# Side-chain swaps in an antibody Fv against a Chloroflexota RNase P protein

The target, the protein component of ribonuclease P from Chloroflexota: MRRRADFDRVFQQGRHNSARLLALRSVPNEAQWTRCGYAVPKRVGNAVTRNLVRRRLREITRSLPVAEGYDLVISVRAEAAQATFAALKAELMLLLKRARLLEAPAEPRSRS

The starting Fv: VH: QVQLVQSGAEVKKPGSSVKVSCKASGGGFDSRYISWVRQAPGQGLEWMGGIHPDVRAPNYAQKFQGRVTITADESSAYMELSSLRSEDTAVYYCATYGRRRSPKVFQYWGQGTLVTVSS VL: DIQMTQSPSTLSASVGDRVTITCRASQNINYYLAWYQQKPGKAPNLLIYKADKPATGVPSRFSGSGSGTEFTLTISSLQPDDLATYYCQQNSDYKTFGQGTKVEVK

The site centred on the target's N29–W33 loop, flanked by strand residues such as R15, P28 and R35 and a helix carrying D6, R9 and Q13. Every structure and binding outcome here was computed rather than measured. Numbering is sequential along each chain.

## CDR-H3 and the target's N29–A31 backbone

The first mutant was heavy-chain K104->N, replacing a CDR-H3 lysine that hydrogen-bonded to the backbone of target N29 and A31. It was predicted to lower affinity sharply relative to the starting Fv. No reliable pose emerged, but asparagine is shorter and uncharged, and plausibly could not reach those backbone carbonyls.

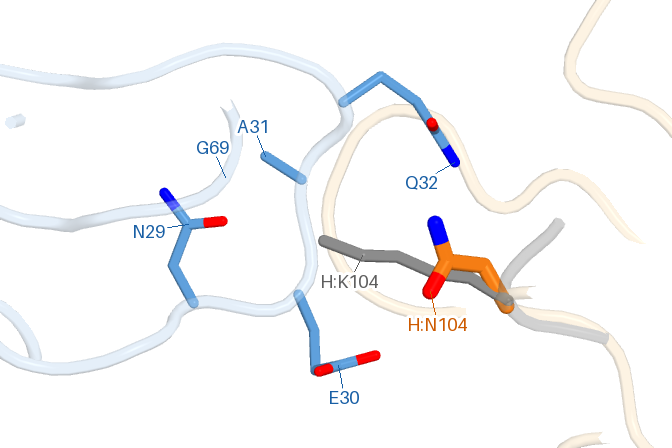
Heavy-chain K104->N overlaid on the earlier pose near target N29, E30 and A31, with the old side chain gray, the new one orange and target residues blue. Here and below, any dashes link polar atoms that lie close in one sampled model; the text counts only contacts that most of the models share.

Heavy-chain K104->Y put an aromatic ring in place of the same lysine. It looked like a far worse binder in the prediction than the parent sequence (the best design so far). Again the complex could not be modelled with confidence. Since both a small and a large neutral residue failed, the loop probably favored a charged amine on a flexible arm.

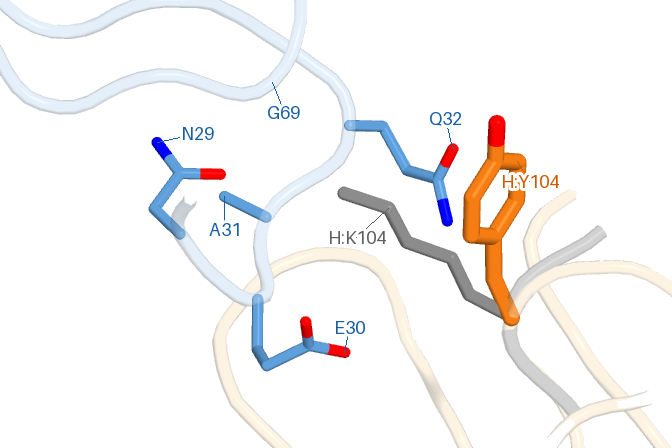
Heavy-chain K104->Y overlaid on the earlier pose near target N29, E30 and A31.

## CDR-H1 and CDR-H2

Heavy-chain Y33->Q replaced a CDR-H1 ring that lay against target E30. Predicted binding came out equivalent, and the parent sequence stayed. The glutamine hydrogen-bonded to E30, while heavy-chain W47 and N59 gained packing on E30 and heavy-chain V55 on target P28. Meanwhile, heavy-chain H52 lost its hydrogen bond to E30 and heavy-chain Y97 its packing there, so gains and losses seemed to cancel.

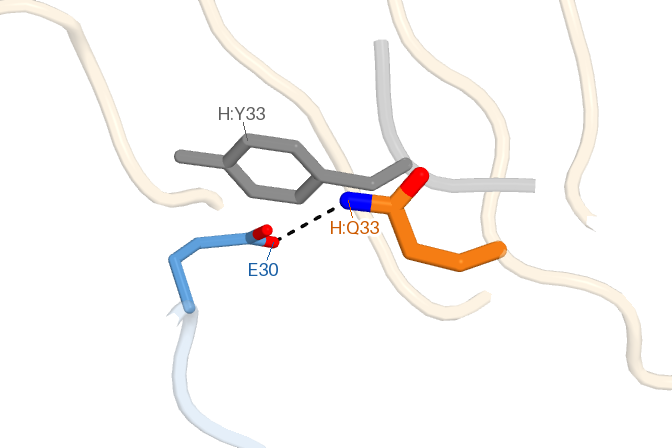
Heavy-chain Y33->Q beside target E30.

Heavy-chain P58->T changed a CDR-H2 proline whose backbone hydrogen-bonded to target R9. The swap appeared to boost predicted binding and was carried forward. Threonine bonded to target Q13 through both backbone and side chain, and heavy-chain V55 and N59 settled against target P28 and E30. Heavy-chain A57 lost its helix contacts, and heavy-chain K104 its bond to target N29. Threonine offers a hydroxyl and a backbone NH that proline lacks, which likely suited the amide of Q13.

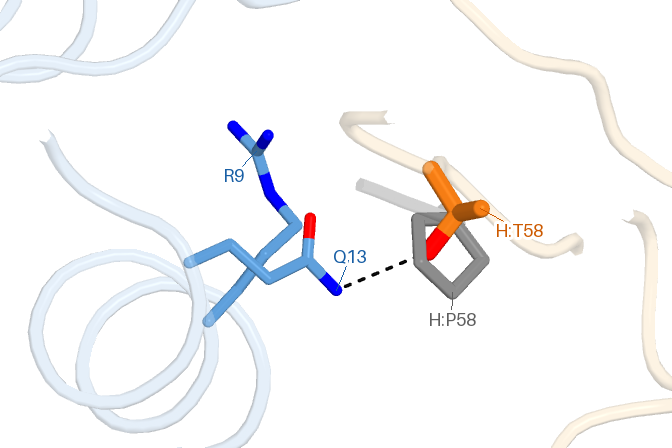
Heavy-chain P58->T with target R9 and Q13.

## CDR-L1 and the heavy-chain loops

Heavy-chain T58->N/N59->E/R101->F came together with light-chain Y32->K. Heavy-chain T58 had bonded to target Q13, heavy-chain N59 had touched target E30, and light-chain Y32 had rested on target Q32; heavy-chain R101 had no stable partner. The mutant was predicted to be strongly affinity-lowering and gave no dependable pose. A new carboxylate beside E30 could have been repulsive, but no single swap could be blamed.

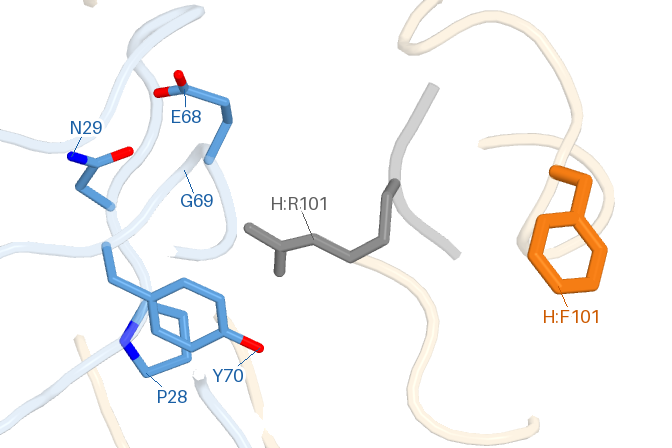
Heavy-chain R101->F overlaid on the earlier pose near target P28, N29 and Y70.

Light-chain Y32->P changed only the CDR-L1 tyrosine resting on target Q32. The modelled result looked like a much worse binder than the parent sequence. With no trustworthy pose, the cause was uncertain: proline removed the aromatic face and may also have distorted the loop.

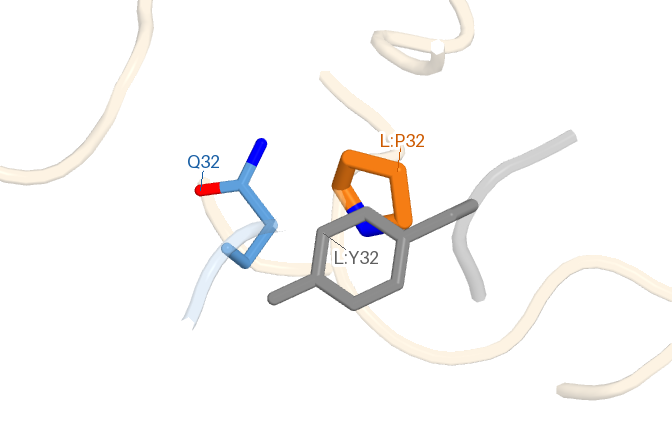
Light-chain Y32->P near target Q32.

## Around target P28, E30 and Q32

Heavy-chain Y33->Q/H52->F/V55->Y was combined with light-chain S92->Y. In the heavy chain, Y33 had packed on target E30, H52 had touched target P28 and bonded to E30, and V55 had touched P28. Light-chain S92 had shared a backbone hydrogen bond with target Q32. Against the parent sequence the prediction was better, and all four swaps were kept.

Heavy-chain Q33 bonded to target E30, heavy-chain F52 covered target P28, N29 and E30, and heavy-chain Y55 spread over target R15, V27 and P28. Light-chain Y92 kept the backbone bond and added packing on target W33. Heavy-chain W47, D54 and A57 also gained contacts, with target E30, R15 and Q13 respectively. Broader aromatic coverage of the strands was a plausible explanation, though this mutant could not apportion credit.

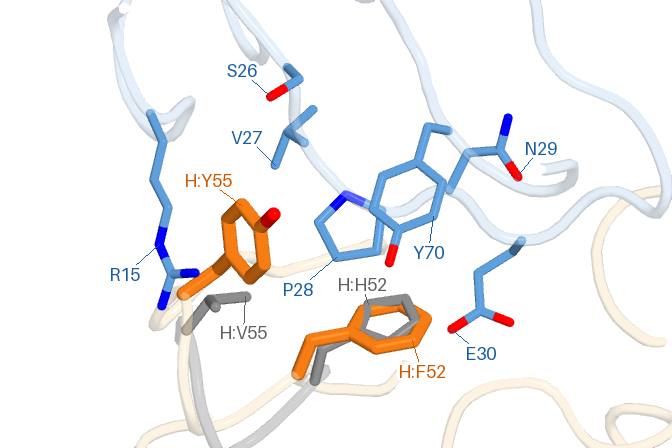
Heavy-chain H52->F/V55->Y with target R15, V27, P28, N29 and E30.

Heavy-chain P103->V altered a CDR-H3 residue that only grazed target Q32. It appeared neutral in the prediction and was not kept. Valine made equally little contact, suggesting a peripheral position. Light-chain K50 picked up contacts with S112 at the target's C-terminus, to no evident benefit.

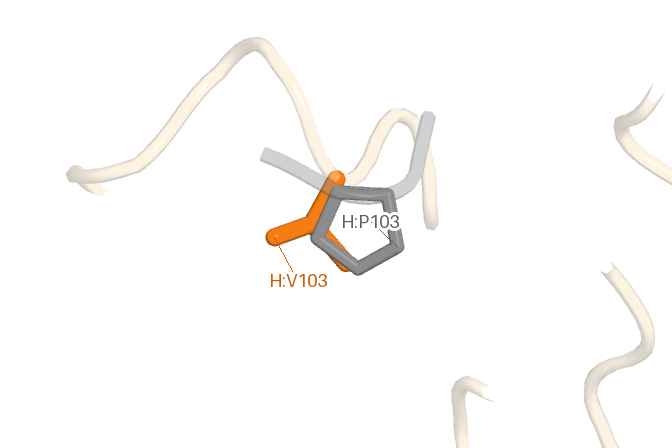
Heavy-chain P103->V, with no target residue close enough to be drawn.

Heavy-chain Y55->G removed the ring lying across target R15, V27 and P28. The swap was predicted to lower affinity. Glycine held no lasting contact, heavy-chain D54 lost its backbone bond to R15, and heavy-chain A57 left target Q13. The tyrosine therefore seemed both to cover the strand surface and to steady its neighbors, although glycine's flexibility may have contributed.

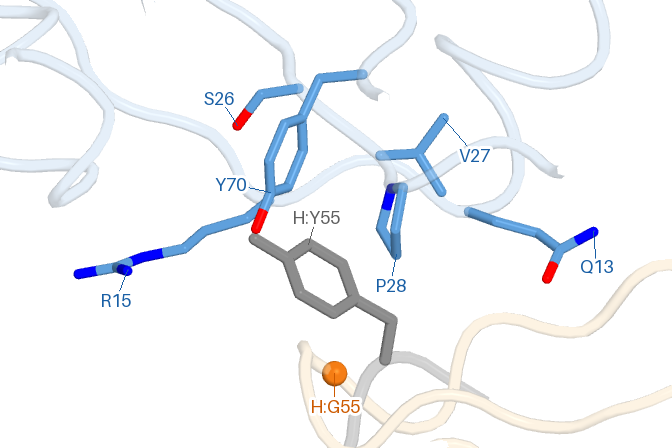
Heavy-chain Y55->G with target R15, V27 and P28.

Heavy-chain Y97->L replaced a CDR-H3 tyrosine that hydrogen-bonded to target E30. In the model it looked like a worse binder than the parent sequence. Leucine made no persistent contact, and heavy-chain F52 came away from target N29 and E30. The likely reason was that leucine had no hydroxyl to offer the carboxylate.

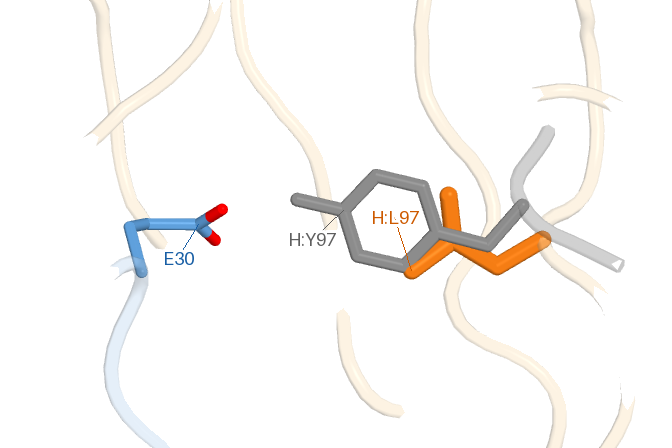
Heavy-chain Y97->L beside target E30.

Heavy-chain F52->V/T58->W/N59->D/K104->Y changed four contacting residues. F52 had covered target P28–E30, T58 had bonded to target Q13, N59 had bonded to target R9 and touched E30, and K104 had held the target's N29 and A31 backbone. Predicted binding was far worse, and no convincing pose was found. K104->Y had done comparable damage alone in the starting Fv, so little could be learned about the other three.

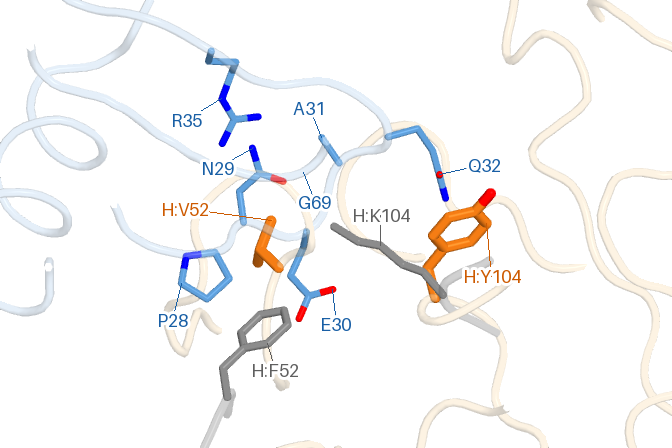
Heavy-chain F52->V/K104->Y overlaid on the earlier pose near target P28, N29, E30 and A31.

## The light-chain edge

Light-chain Y92->S restored the original CDR-L3 serine in place of a tyrosine that packed on target W33 and bonded backbone to backbone with target Q32. The reversion appeared neutral for predicted binding, so the parent sequence kept its tyrosine. Serine retained the backbone bond and lost the packing. The ring thus seemed dispensable, pointing to the heavy-chain swaps as the source of the earlier four-swap gain.

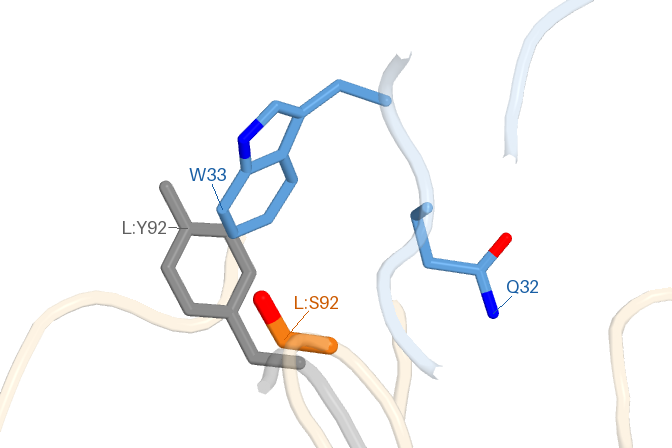
Light-chain Y92->S with target Q32 and W33.

Light-chain Y31->F took the hydroxyl off a CDR-L1 residue with no regular target contact. It was predicted to preserve affinity and was not carried forward. Phenylalanine merely brushed S110 in the target's tail, so the hydroxyl apparently mattered little.

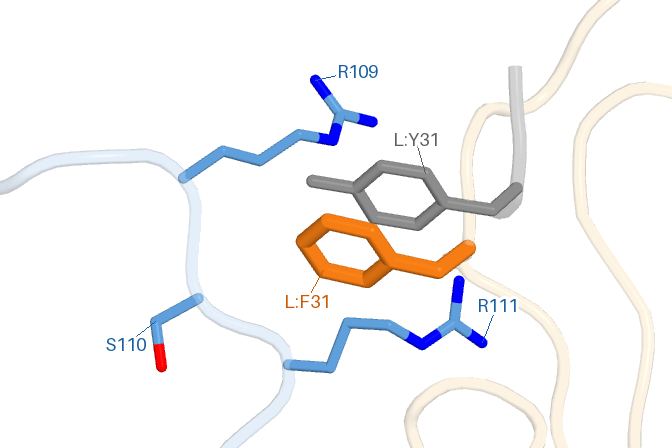
Light-chain Y31->F near target R109, S110 and R111.

## Target E30, R15 and Q13

Heavy-chain S31->V/Q33->R was paired with light-chain Y31->D/K53->E. Only heavy-chain Q33 had a steady contact, its hydrogen bond to target E30. The mutant looked like a worse binder in the prediction. Arginine formed a salt bridge with E30, while the other three stayed off the target. Heavy-chain T58 gained a backbone bond to target R9, and heavy-chain K104 lost its bond to target N29. Arginine may have crowded a glutamate already paired with light-chain K95, but the contacts did not settle the cause.

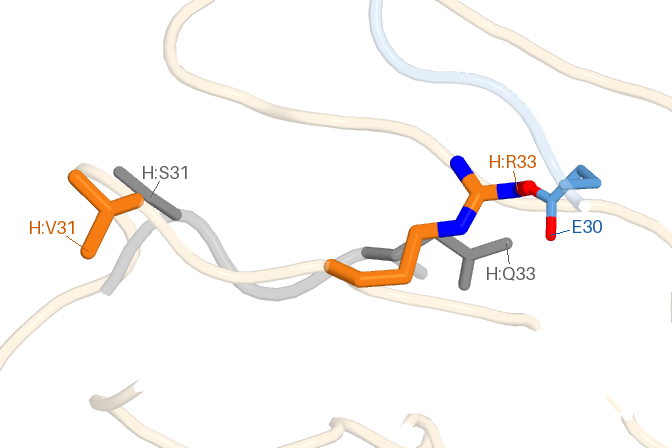
Heavy-chain S31->V/Q33->R with target E30.

Heavy-chain Q33->Y/Y55->E/P103->L came with light-chain Y31->D. Heavy-chain Q33 had bonded to target E30, Y55 had covered target R15, V27 and P28, and P103 had skimmed target Q32; light-chain Y31 had no stable contact. The computed outcome was far worse than the parent sequence.

Heavy-chain Y33 bonded to and packed on E30, heavy-chain L103 stayed marginal, and light-chain D31 found no partner. Heavy-chain E55 touched only P28, making no salt bridge with R15, and heavy-chain D54 and A57 lost the same contacts as with Y55->G. That made the missing ring a leading suspect, though it was not isolated here.

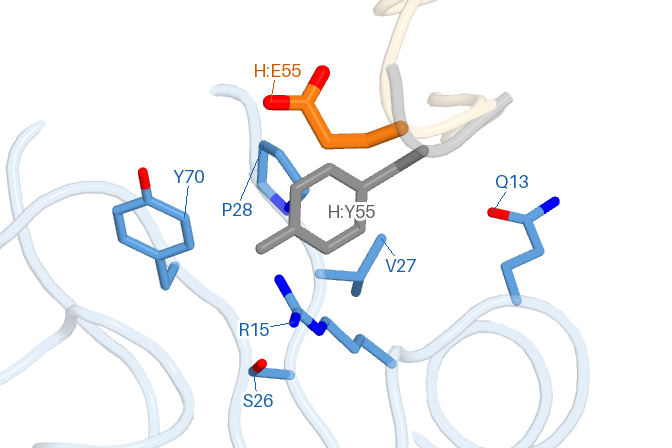
Heavy-chain Y55->E with target R15, V27 and P28.

Heavy-chain T58->I/Y97->W/R101->K was joined by light-chain K95->R. Heavy-chain T58 had bonded to target Q13 and Y97 to target E30. Heavy-chain R101 by now packed on target Y70 and bonded to it and to the target's R100 backbone, while light-chain K95 formed a salt bridge with E30. The set appeared to compromise predicted binding.

Light-chain R95 kept the salt bridge, but heavy-chain I58 kept only its backbone bond, and heavy-chain W97 and K101 lost steady contact. Heavy-chain N59 gained a bond to E30, while heavy-chain F52 slipped off target N29 and E30 and heavy-chain A57 off Q13. The lost side-chain hydrogen bonds probably added up.

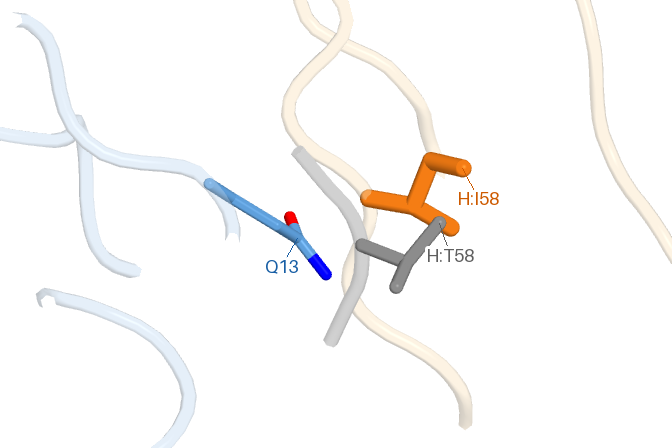
Heavy-chain T58->I beside target Q13.

Heavy-chain Q33->R/D54->E/T58->P/P103->V changed residues that had bonded to target E30, R15 and Q13 and grazed target Q32, respectively. It was predicted to lower affinity severely. Heavy-chain R33 and E54 formed salt bridges with E30 and R15, but P58 traded Q13 for a backbone bond to target R9, V103 lost touch, and Y97 lost its bond to E30. Undoing the helpful threonine swap likely contributed, and the new ion pairs did not compensate.

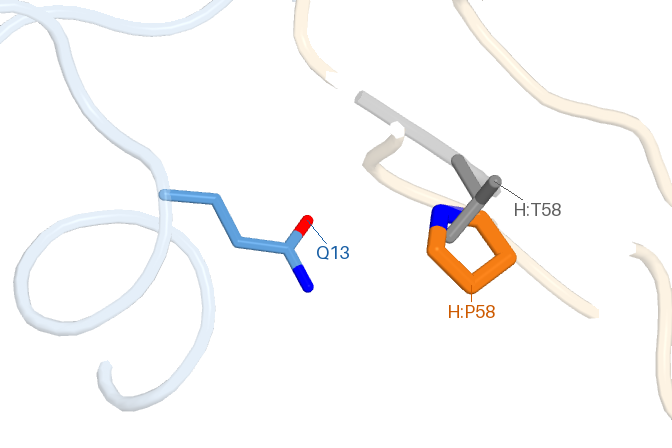
Heavy-chain T58->P beside target Q13.

## What the target wants

The best design carried heavy-chain Y33->Q/H52->F/V55->Y/P58->T and light-chain S92->Y. It was predicted to bind far better than the starting Fv, with moderate confidence in the modelled interface.

Its sequence: VH: QVQLVQSGAEVKKPGSSVKVSCKASGGGFDSRQISWVRQAPGQGLEWMGGIFPDYRATNYAQKFQGRVTITADESSAYMELSSLRSEDTAVYYCATYGRRRSPKVFQYWGQGTLVTVSS VL: DIQMTQSPSTLSASVGDRVTITCRASQNINYYLAWYQQKPGKAPNLLIYKADKPATGVPSRFSGSGSGTEFTLTISSLQPDDLATYYCQQNYDYKTFGQGTKVEVK

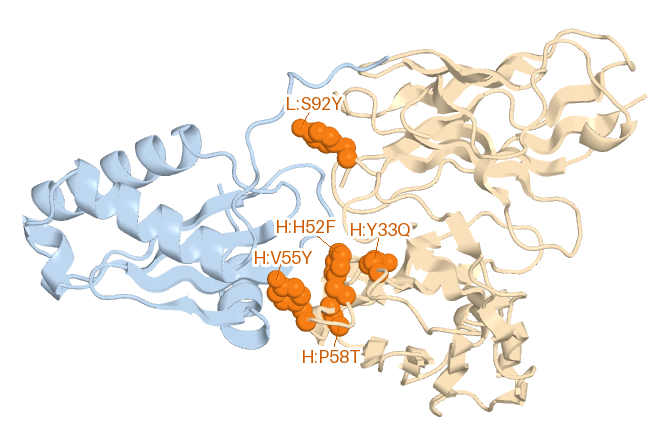
The whole final complex, with the target pale blue, the binder pale orange and side chains differing from the start as orange spheres.

The predictions favored surrounding target E30 with partners: a tyrosine hydroxyl at heavy-chain 97, glutamine or tyrosine at heavy-chain 33, and a positive charge at light-chain 95, though that charge was never removed. They favored lysine at heavy-chain 104 for the target's loop backbone, and threonine at heavy-chain 58 for target Q13. The target's R15–V27–P28 surface suited a broad ring at heavy-chain 55. Phenylalanine at heavy-chain 52 and arginine at heavy-chain 101 made several contacts, but neither was tested alone.

Around target Q32, the models favored keeping light-chain Y32 and the backbone bond from light-chain 92, where serine and tyrosine both served. Heavy-chain 103 and light-chain 31 tolerated modest single swaps.

The predictions argued against replacing heavy-chain K104 or Y97, stripping the ring from heavy-chain 55, or putting proline at light-chain 32 or heavy-chain 58. They also gave no support for chasing salt bridges: arginine at heavy-chain 33 and glutamate at heavy-chain 54 formed them, but only in combinations predicted to bind worse.